Side-chain swaps in a minibinder against an archaeal ArsR family regulator

The target is an ArsR family transcriptional regulator from Archaea, or possibly one domain of it.

Target sequence: MFELQVKLKNPSVSNDIDRLLSEFLFDIGYLEERGEFNLEIVKESVPFRLFKEVFLMRADKTWPVNELLTYLATTKPTLYRHLNRLKGLDIIQEVQLGKEKGYVMRYNSFSLAWNFVESNVKMAMDNYRKRVENIQAMVE

Starting binder sequence: GTYVIRFEANEDSDYSLEEFVADVMEEIGSDEEAVAEIIEWIDDMSPARIARLLEILEERGISTETLERIRAYVRSQ

Modelled complex:
Amino acid sequence: MFELQVKLKNPSVSNDIDRLLSEFLFDIGYLEERGEFNLEIVKESVPFRLFKEVFLMRADKTWPVNELLTYLATTKPTLYRHLNRLKGLDIIQEVQLGKEKGYVMRYNSFSLAWNFVESNVKMAMDNYRKRVENIQAMVE
Amino acid sequence: GTYVIRFEANEDSDYSLEEFVADVMEEIGSDEEAVAEIIEWIDDMSPARIARLLEILEERGISTETLERIRAYVRSQ
Repeated sequence: MFELQVKLKNPSVSNDIDRLLSEFLFDIGYLEERGEFNLEIVKESVPFRLFKEVFLMRADKTWPVNELLTYLATTKPTLYRHLNRLKGLDIIQEVQLGKEKGYVMRYNSFSLAWNFVESNVKMAMDNYRKRVENIQAMVE
Repeated sequence: GTYVIRFEANEDSDYSLEEFVADVMEEIGSDEEAVAEIIEWIDDMSPARIARLLEILEERGISTETLERIRAYVRSQ
């Protein structure tokens, strides 16, 4: 089961988009640690390139699966593992392209897609807040 | 601290477990790489989907040794 991680920490300050993006993707659990952090290795990884080069940098393109396989030089099992995580977050949309699936960043924008994800989390937290308030009222 | 939010995944994927097993057994060039990918997938699966995956692997003729390696991983979860 994919799990969104939420960490209580201040983000690093940097002008390097690859450093900022990798830290974010590790912090939310999309990228998984495989030993000591090395930005140059992370930048070339399939899940990083899928997020940055495909969905972040070309947010307006609907990408057919076969094109993703060729561009990333990867296999279907590996590609779908990462696509399924992004679908589970609701940050990308699956679109039918004839007999093949295509994928696109939701709302054609990373920031708008993240607002959607954040809204879902906020709704769940609002429900918890109401439950806490009800329980507290019972003991007052 | 770290908080974790689990999304109830929509497991109605157009990339089926049958397709996944076929691709792993046909397209991944070594047993070691195949097992590694299967293990990565298991980490994102519900217990019910893991049970189904193991059934399909056995039906497709994965070796008893390889299947036991995967089952040992599942038990260690």

All structures and binding effects described here are computed rather than measured, and they may be mistaken.

Trial 1. Ile5Ser, in the binder's first strand, is predicted to be beneficial. Ile5 makes a backbone hydrogen bond with target Leu4 and packs against Leu4, Val6 and Val121, whereas the small, polar serine only grazes target Glu3. Elsewhere, binder Asp44 settles against target Arg85 and binder Phe7 leaves target Leu89. Giving up hydrophobic packing is usually costly, so the contacts do not readily explain the gain. This variant becomes the reference, the best design so far, on which further swaps are made and judged.

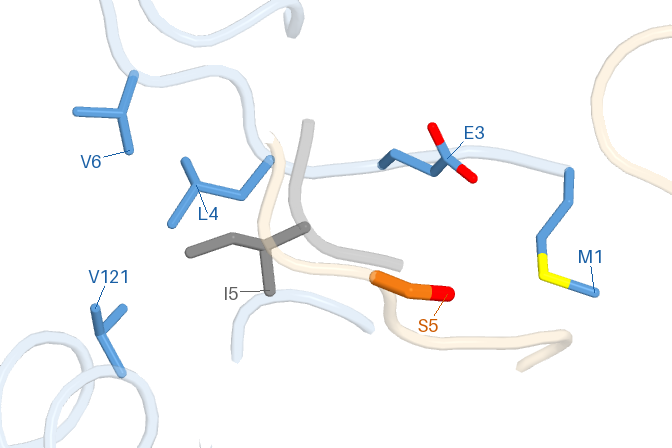
Ile5Ser near target Glu3, Leu4, Val6 and Val121, with the old side chain in gray, the new one in orange and target residues in blue. In every panel, a dashed line is a polar contact in that particular model; the text goes by what most predictions agree on, which may be fewer bonds.

Trial 2. With Asp44Asn, in the binder's second helix, predicted affinity decreases. Asp44 lies against target Arg85 and forms a salt bridge with it, although it also sits near the like-charged Glu32. Asparagine has a similar shape but no charge, and hardly reaches either residue. The salt bridge appears to be worth more than relief from that repulsion, and Asp44 stays.

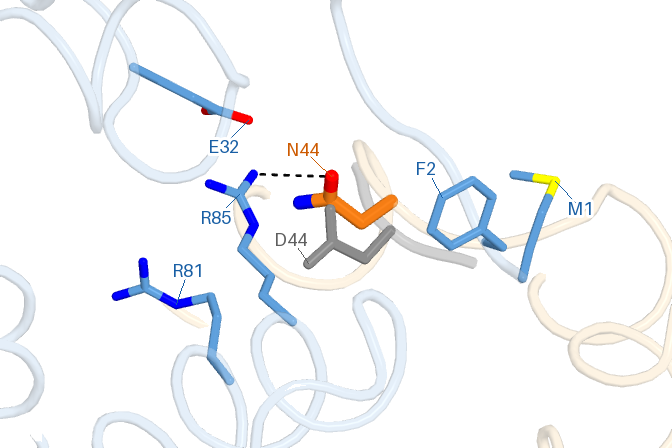
Asp44Asn beside target Glu32, Arg81 and Arg85.

Trial 3. Asp14Ser, in the loop after the binder's strand, and Phe20Leu, in its first helix, are together expected to help. Asp14 rests on target Lys101, and in the starting design it also lay close to acidic Glu94. The uncharged serine hydrogen-bonds to Glu94, while Leu20 packs on target Pro77 as the phenylalanine did. Binder Asp23 and Glu27 gain contacts with target Lys76, and binder Ala9 meets target Gly88. Any of this could contribute, so neither swap can be credited alone. Both join Ser5 in the reference.

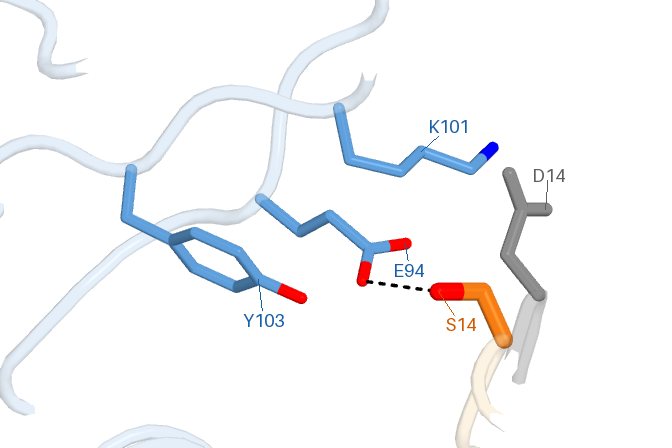
Asp14Ser with target Glu94, Lys101 and Tyr103.

Trial 4. The predicted effect of Asp44Ile is negative. In the reference, Asp44 pairs with target Arg85, packs against Phe2 and makes a backbone hydrogen bond with Met1. Isoleucine only brushes Arg81 and Arg85, and the binder shifts on the target. Polar and hydrophobic replacements have now both fallen short, which suggests that the negative charge is what counts. The swap is dropped.

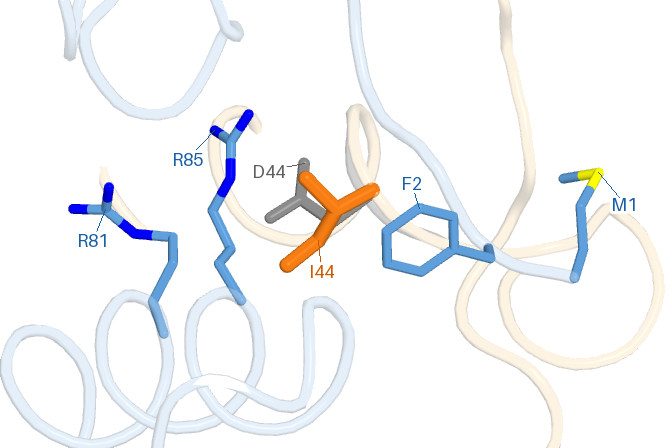
Asp44Ile among target Met1, Phe2, Arg81 and Arg85.

Trial 5. Phe7Val in the strand, combined with Asp23Ala in the first helix, is predicted to be strongly deleterious. Phe7 makes a backbone hydrogen bond with target Leu4 and lies against Asn120, while valine just packs on Leu4. Alanine keeps Asp23's contact with target Pro77 but loses Lys76, whose positive charge should suit an acidic neighbor. Either loss could be responsible, and neither swap is kept.

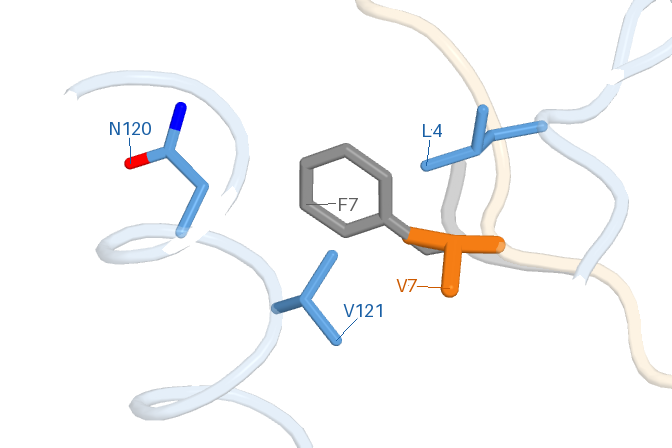
Phe7Val next to target Leu4, Asn120 and Val121.

Trial 6. Gly1Ala at the binder's N-terminus and Phe7Leu are together predicted to be neutral. Gly1 has only a faint contact with target Leu8, and alanine makes no lasting one. The binder repositions, with Leu7 against target Gly88 instead of Leu4 and Asn120. The aromatic ring at position 7 seems dispensable, but the reference stands.

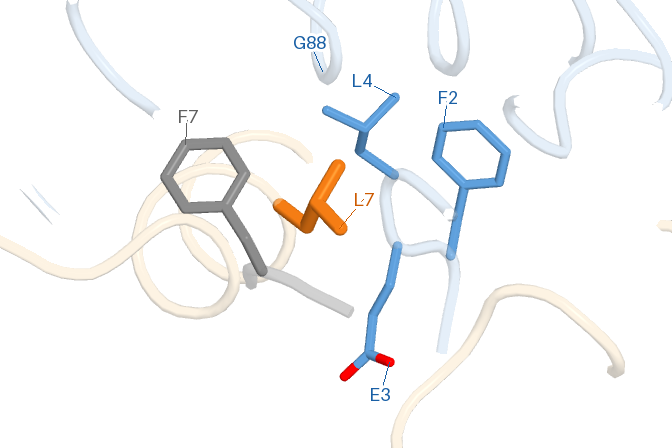
Phe7Leu near target Phe2, Leu4 and Gly88, with the old binder overlaid on the new pose.

Trial 7. Asp12Gln in the loop and Asp23Tyr are expected to hurt badly as a pair. Asp12 scarcely touches target Lys87, whereas Asp23 sits against Lys76 and Pro77. The variant cannot be placed reliably on the target, so its contacts are unknown. A bulky, uncharged ring at the more engaged position 23 is a plausible cause, though the swaps are not separated. Both are discarded.

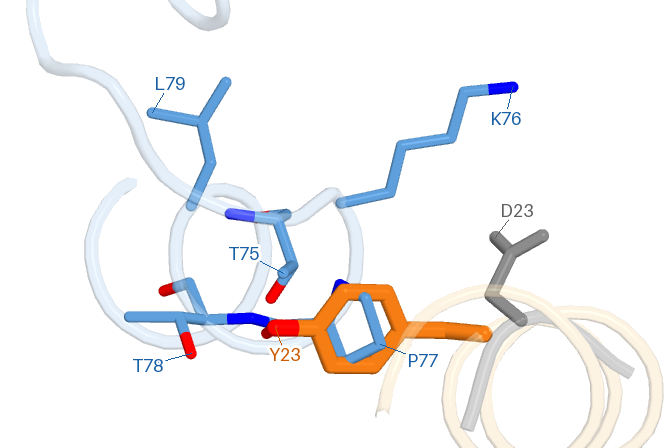
Asp23Tyr by target Thr75, Lys76 and Pro77, with the variant overlaid on the earlier design's pose.

Trial 8. Glu11Asn, also in the loop, leaves predicted affinity about unchanged. Glu11 just skims target Met1, and asparagine finds no regular partner. The pose moves, bringing binder Tyr15 onto target Pro77 and taking binder Ala9 off target Gly88. This peripheral charge probably contributes little, and the reference is retained.

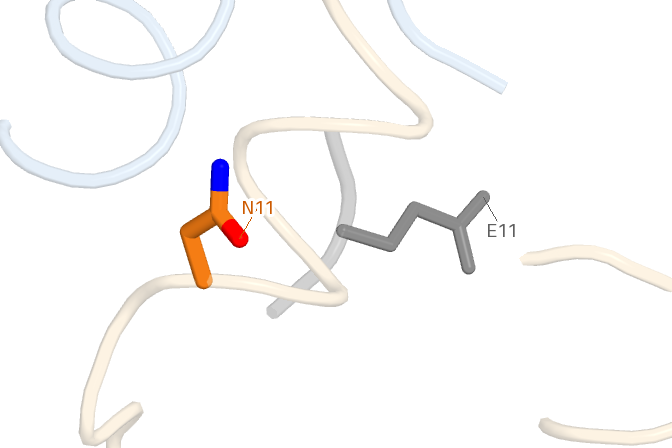
Glu11Asn with the old binder overlaid on the new pose and no target residue near enough to draw.

Trial 9. For Leu20Tyr with Glu27Ser, both in the first helix, the predicted effect is strongly negative. Tyrosine still packs on target Pro77. Glu27, however, lies along target Lys76 and hydrogen-bonds to its backbone, and the shorter serine does neither. Binder Asp23 also loses Lys76, and binder Glu37 loses its hydrogen bond and packing with target Thr78. The hold around the start of this target helix seems to loosen, though either swap could be the cause. Neither is adopted.

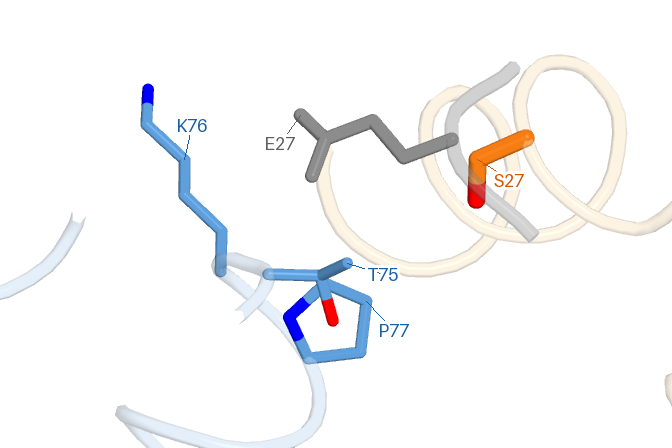
Glu27Ser facing target Thr75, Lys76 and Pro77.

Trial 10. Glu40Pro, in the second helix, is expected to hurt. Glu40 forms a salt bridge with target Arg34 and packs on Arg81, with acidic Glu32 nearby. Proline keeps only the packing. Binder Glu37 comes away from target Pro77 and Thr78 and gains a hydrogen bond to Thr75, while binder Glu27 loses its bond to target Lys76. Both the missing charge and proline's tendency to distort helices may matter. Glu40 remains.

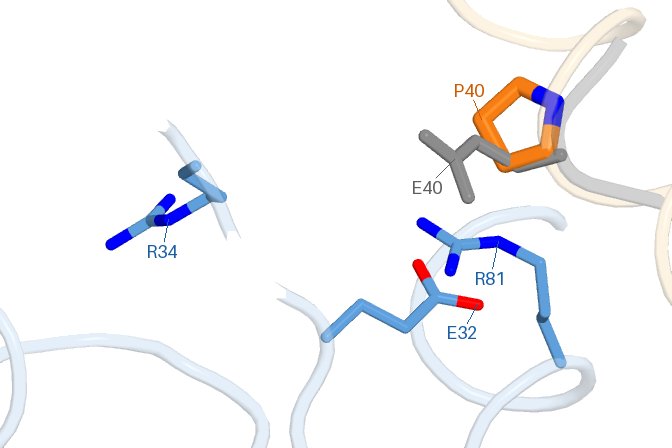
Glu40Pro with target Glu32, Arg34 and Arg81.

Trial 11. Phe7Ile is predicted to be neutral. Isoleucine, well suited to a strand, preserves the backbone hydrogen bond with target Leu4 and packs on Leu4 and Val121 in place of Asn120. It is not adopted, but tolerance of this close relative of valine hints that Asp23Ala was the costlier swap in trial 5.

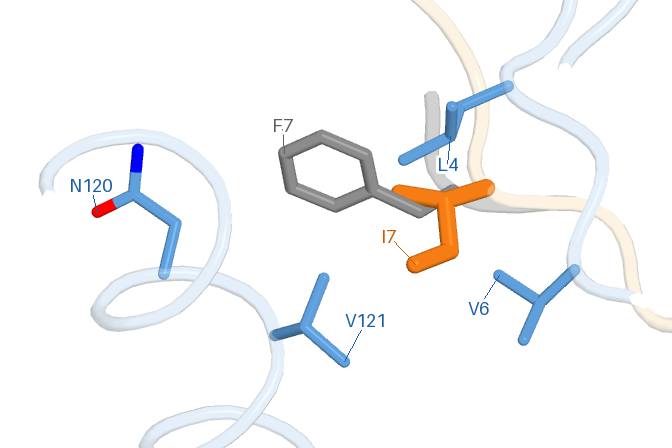
Phe7Ile against target Leu4, Val6, Asn120 and Val121.

Trial 12. When Val4Ile in the strand is paired with Asp23Gln, predicted affinity decreases sharply. Val4 has only marginal contact with target Gln5 and Val6, while Asp23 lies on Lys76 and Pro77. No dependable binding arrangement emerges, and both swaps are set aside. Small, aromatic and polar replacements for Asp23 have each accompanied a large predicted loss. That points to a need for aspartate, although each came with a second swap.

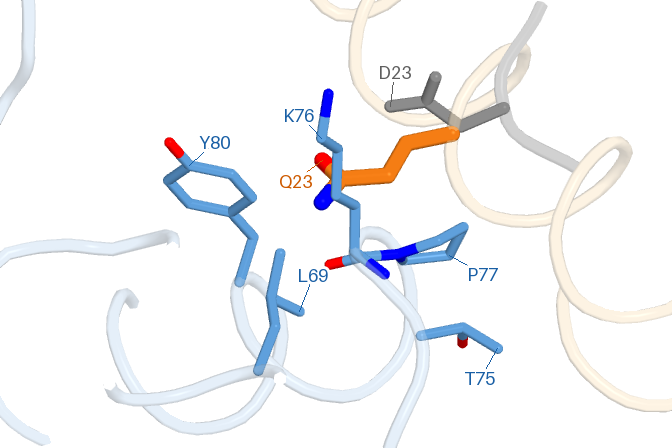
Asp23Gln near target Lys76, Pro77 and Tyr80, with the variant overlaid on the earlier design's pose.

Trial 13. The combination of Phe7Tyr and Leu20Gln is predicted to be highly deleterious. The model gives no trustworthy placement, so there are no new contacts to compare with those of Phe7 at target Leu4 and Asn120, or Leu20 at Pro77. Glutamine may be too polar to cover the proline ring or to support the binder's own packing, but this trial cannot apportion the loss. The reference holds.

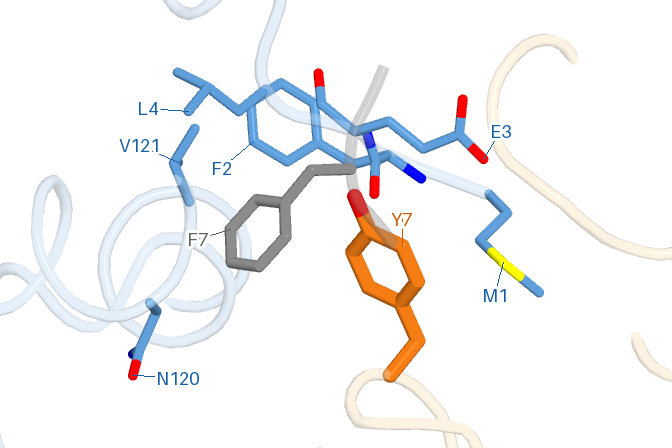
Phe7Tyr near target Leu4, Asn120 and Val121, with the variant overlaid on the earlier design's pose.

Trial 14. Glu40Gly and Trp41Phe, neighbors in the second helix, are together expected to hurt greatly. Glycine loses the salt bridge to target Arg34 and most of the contact with Arg81, and like proline it is poor at supporting a helix. Trp41 packs on target Tyr80 and Arg81 and hydrogen-bonds to the backbone of Pro77. Phenylalanine packs against all three but has no side-chain donor for that bond. Both swaps remove a polar interaction, so both may contribute, and neither is carried forward.

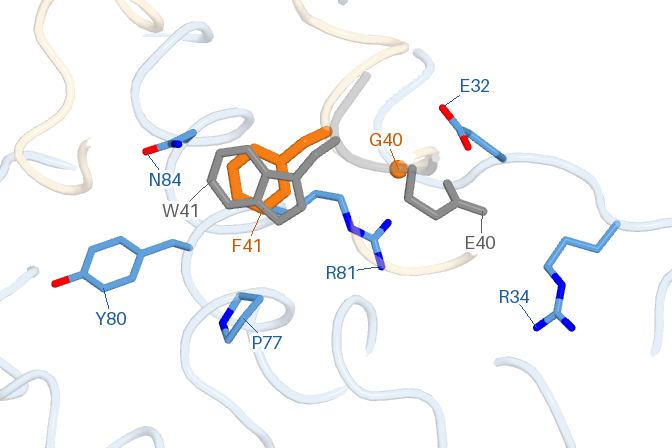
Trp41Phe and Glu40Gly with target Arg34, Pro77, Tyr80 and Arg81.

Trial 15. Ser5Ile with Trp41Tyr has a large negative predicted effect. In the reference, Ser5 makes a backbone hydrogen bond with target Val6. The restored isoleucine bonds to Leu4 instead and packs on Val6 and Val121. Tyr41 hydrogen-bonds to the backbone of target Pro77 and to Arg81, and packs on both, but loses Tyr80. Undoing the swap from trial 1 probably explains part of the drop, leaving tyrosine's share uncertain. Ser5 and Trp41 stay.

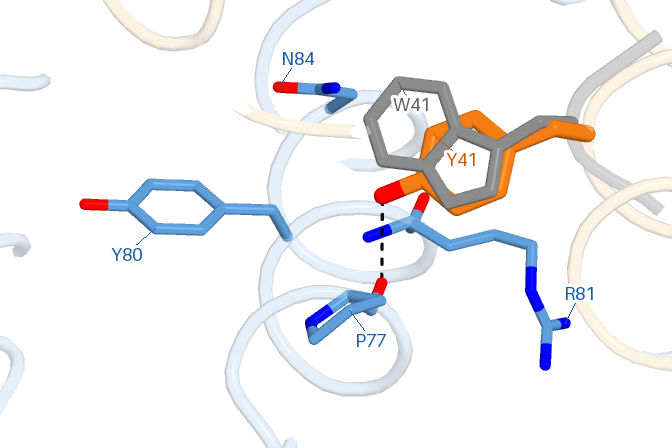
Trp41Tyr among target Pro77, Tyr80, Arg81 and Asn84.

Trial 16. Phe7Tyr on its own is predicted to be neutral. The binder shifts, and the ring lies against target Met1, with the Leu4 and Asn120 contacts gone. Binder Arg6 trades its salt bridge with target Glu3 for one with Glu32, which also puts it near like-charged Arg85. The swap is not kept, but it suggests that Leu20Gln, alone or through the combination, caused the loss in trial 13.

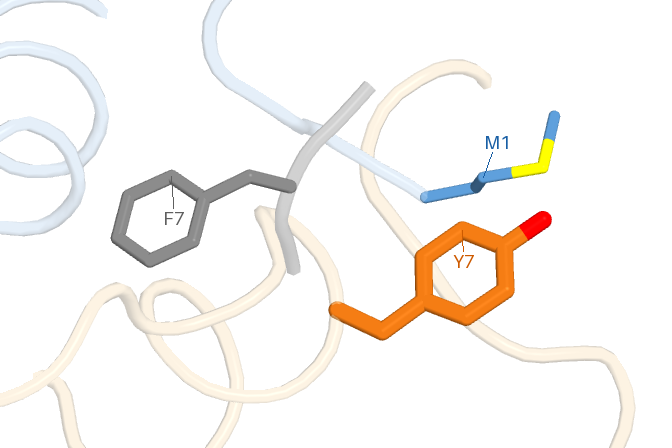
Phe7Tyr beside target Met1, with the old binder overlaid on the new pose.

Trial 17. Glu11Ala is expected neither to help nor to hurt. The slight contact with target Met1 disappears, as does a backbone hydrogen bond from binder Met45 to the same residue. Together with the asparagine result, this suggests that the side chain at position 11 matters little. The reference is unchanged.

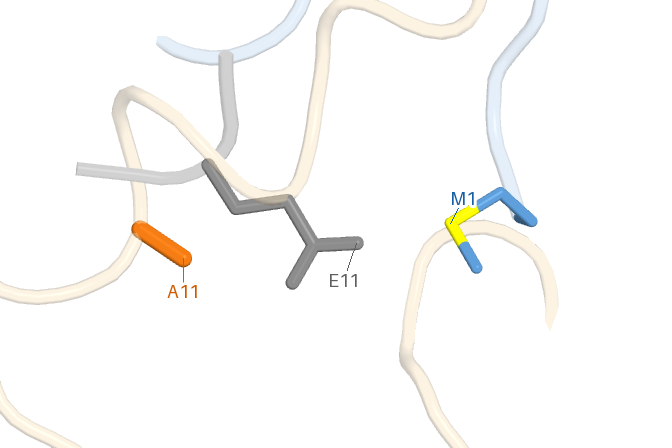
Glu11Ala near target Met1.

Trial 18. With Tyr3Leu and Phe7Arg, both in the strand, predicted affinity stays about the same. Tyr3 makes a backbone hydrogen bond with target Lys7 and packs on Leu8, whereas leucine only brushes Leu4. Arg7 gives up Leu4 and Asn120 for a glancing contact with target Met1. The pose changes, and binder Arg6 loses its salt bridge to target Glu3. That so much can go at no evident cost suggests these strand contacts are not the main anchor. Neither swap is retained.

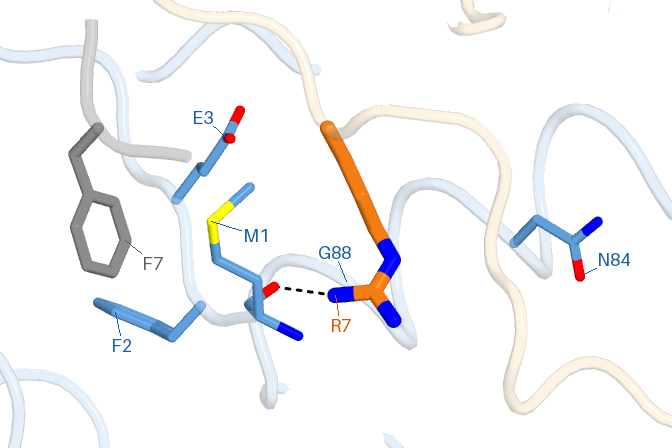
Phe7Arg near target Met1, Phe2 and Gly88, with the old binder overlaid on the new pose.

The best design overall comes from trial 3 and carries Ile5Ser, Asp14Ser and Phe20Leu. Its predicted affinity is far higher than that of the starting design, and its interface is modelled with confidence.

Final binder sequence: GTYVSRFEANEDSSYSLEELVADVMEEIGSDEEAVAEIIEWIDDMSPARIARLLEILEERGISTETLERIRAYVRSQ

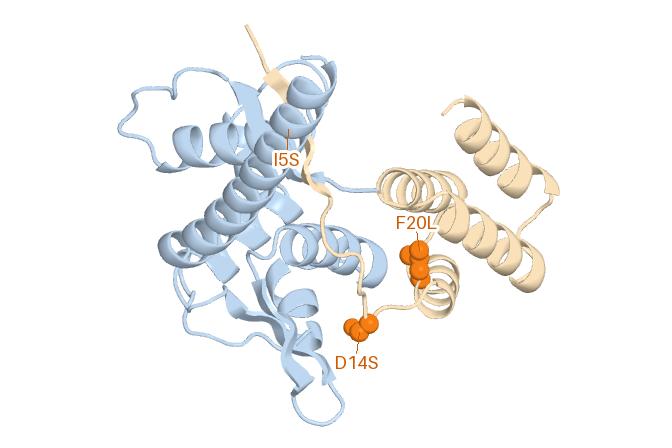
The whole final complex, with the target in pale blue, the binder in pale orange and the side chains that differ from the start as orange spheres.

The predictions favor a binder whose helices grip the target helix running from Lys76 to Arg85 with acidic side chains around a hydrophobic center. The clearest evidence is for binder Asp44, paired with target Arg85, and binder Glu40, paired with target Arg34, since single swaps at either position lower predicted affinity. Binder Asp23 and Glu27 at target Lys76 also look important, as does binder Trp41, which both bonds to the backbone of target Pro77 and packs on Tyr80 and Arg81, but this evidence comes from paired swaps. Position 20 seems to suit a nonpolar side chain such as leucine against target Pro77. Binder Glu37 contacts target Thr78 and Arg81, though it was never varied.

Along the target's N-terminal strand, the predictions favor serine over isoleucine at binder position 5, while position 7 tolerates varied side chains, often with a change of pose. In the loop, position 11 is permissive, and the best design presents an uncharged serine at position 14 to target Glu94. The changes to avoid are removing the acids that face the target's lysine and arginines, putting proline or glycine at position 40, and, more tentatively, shrinking Trp41 or placing a polar group at position 20.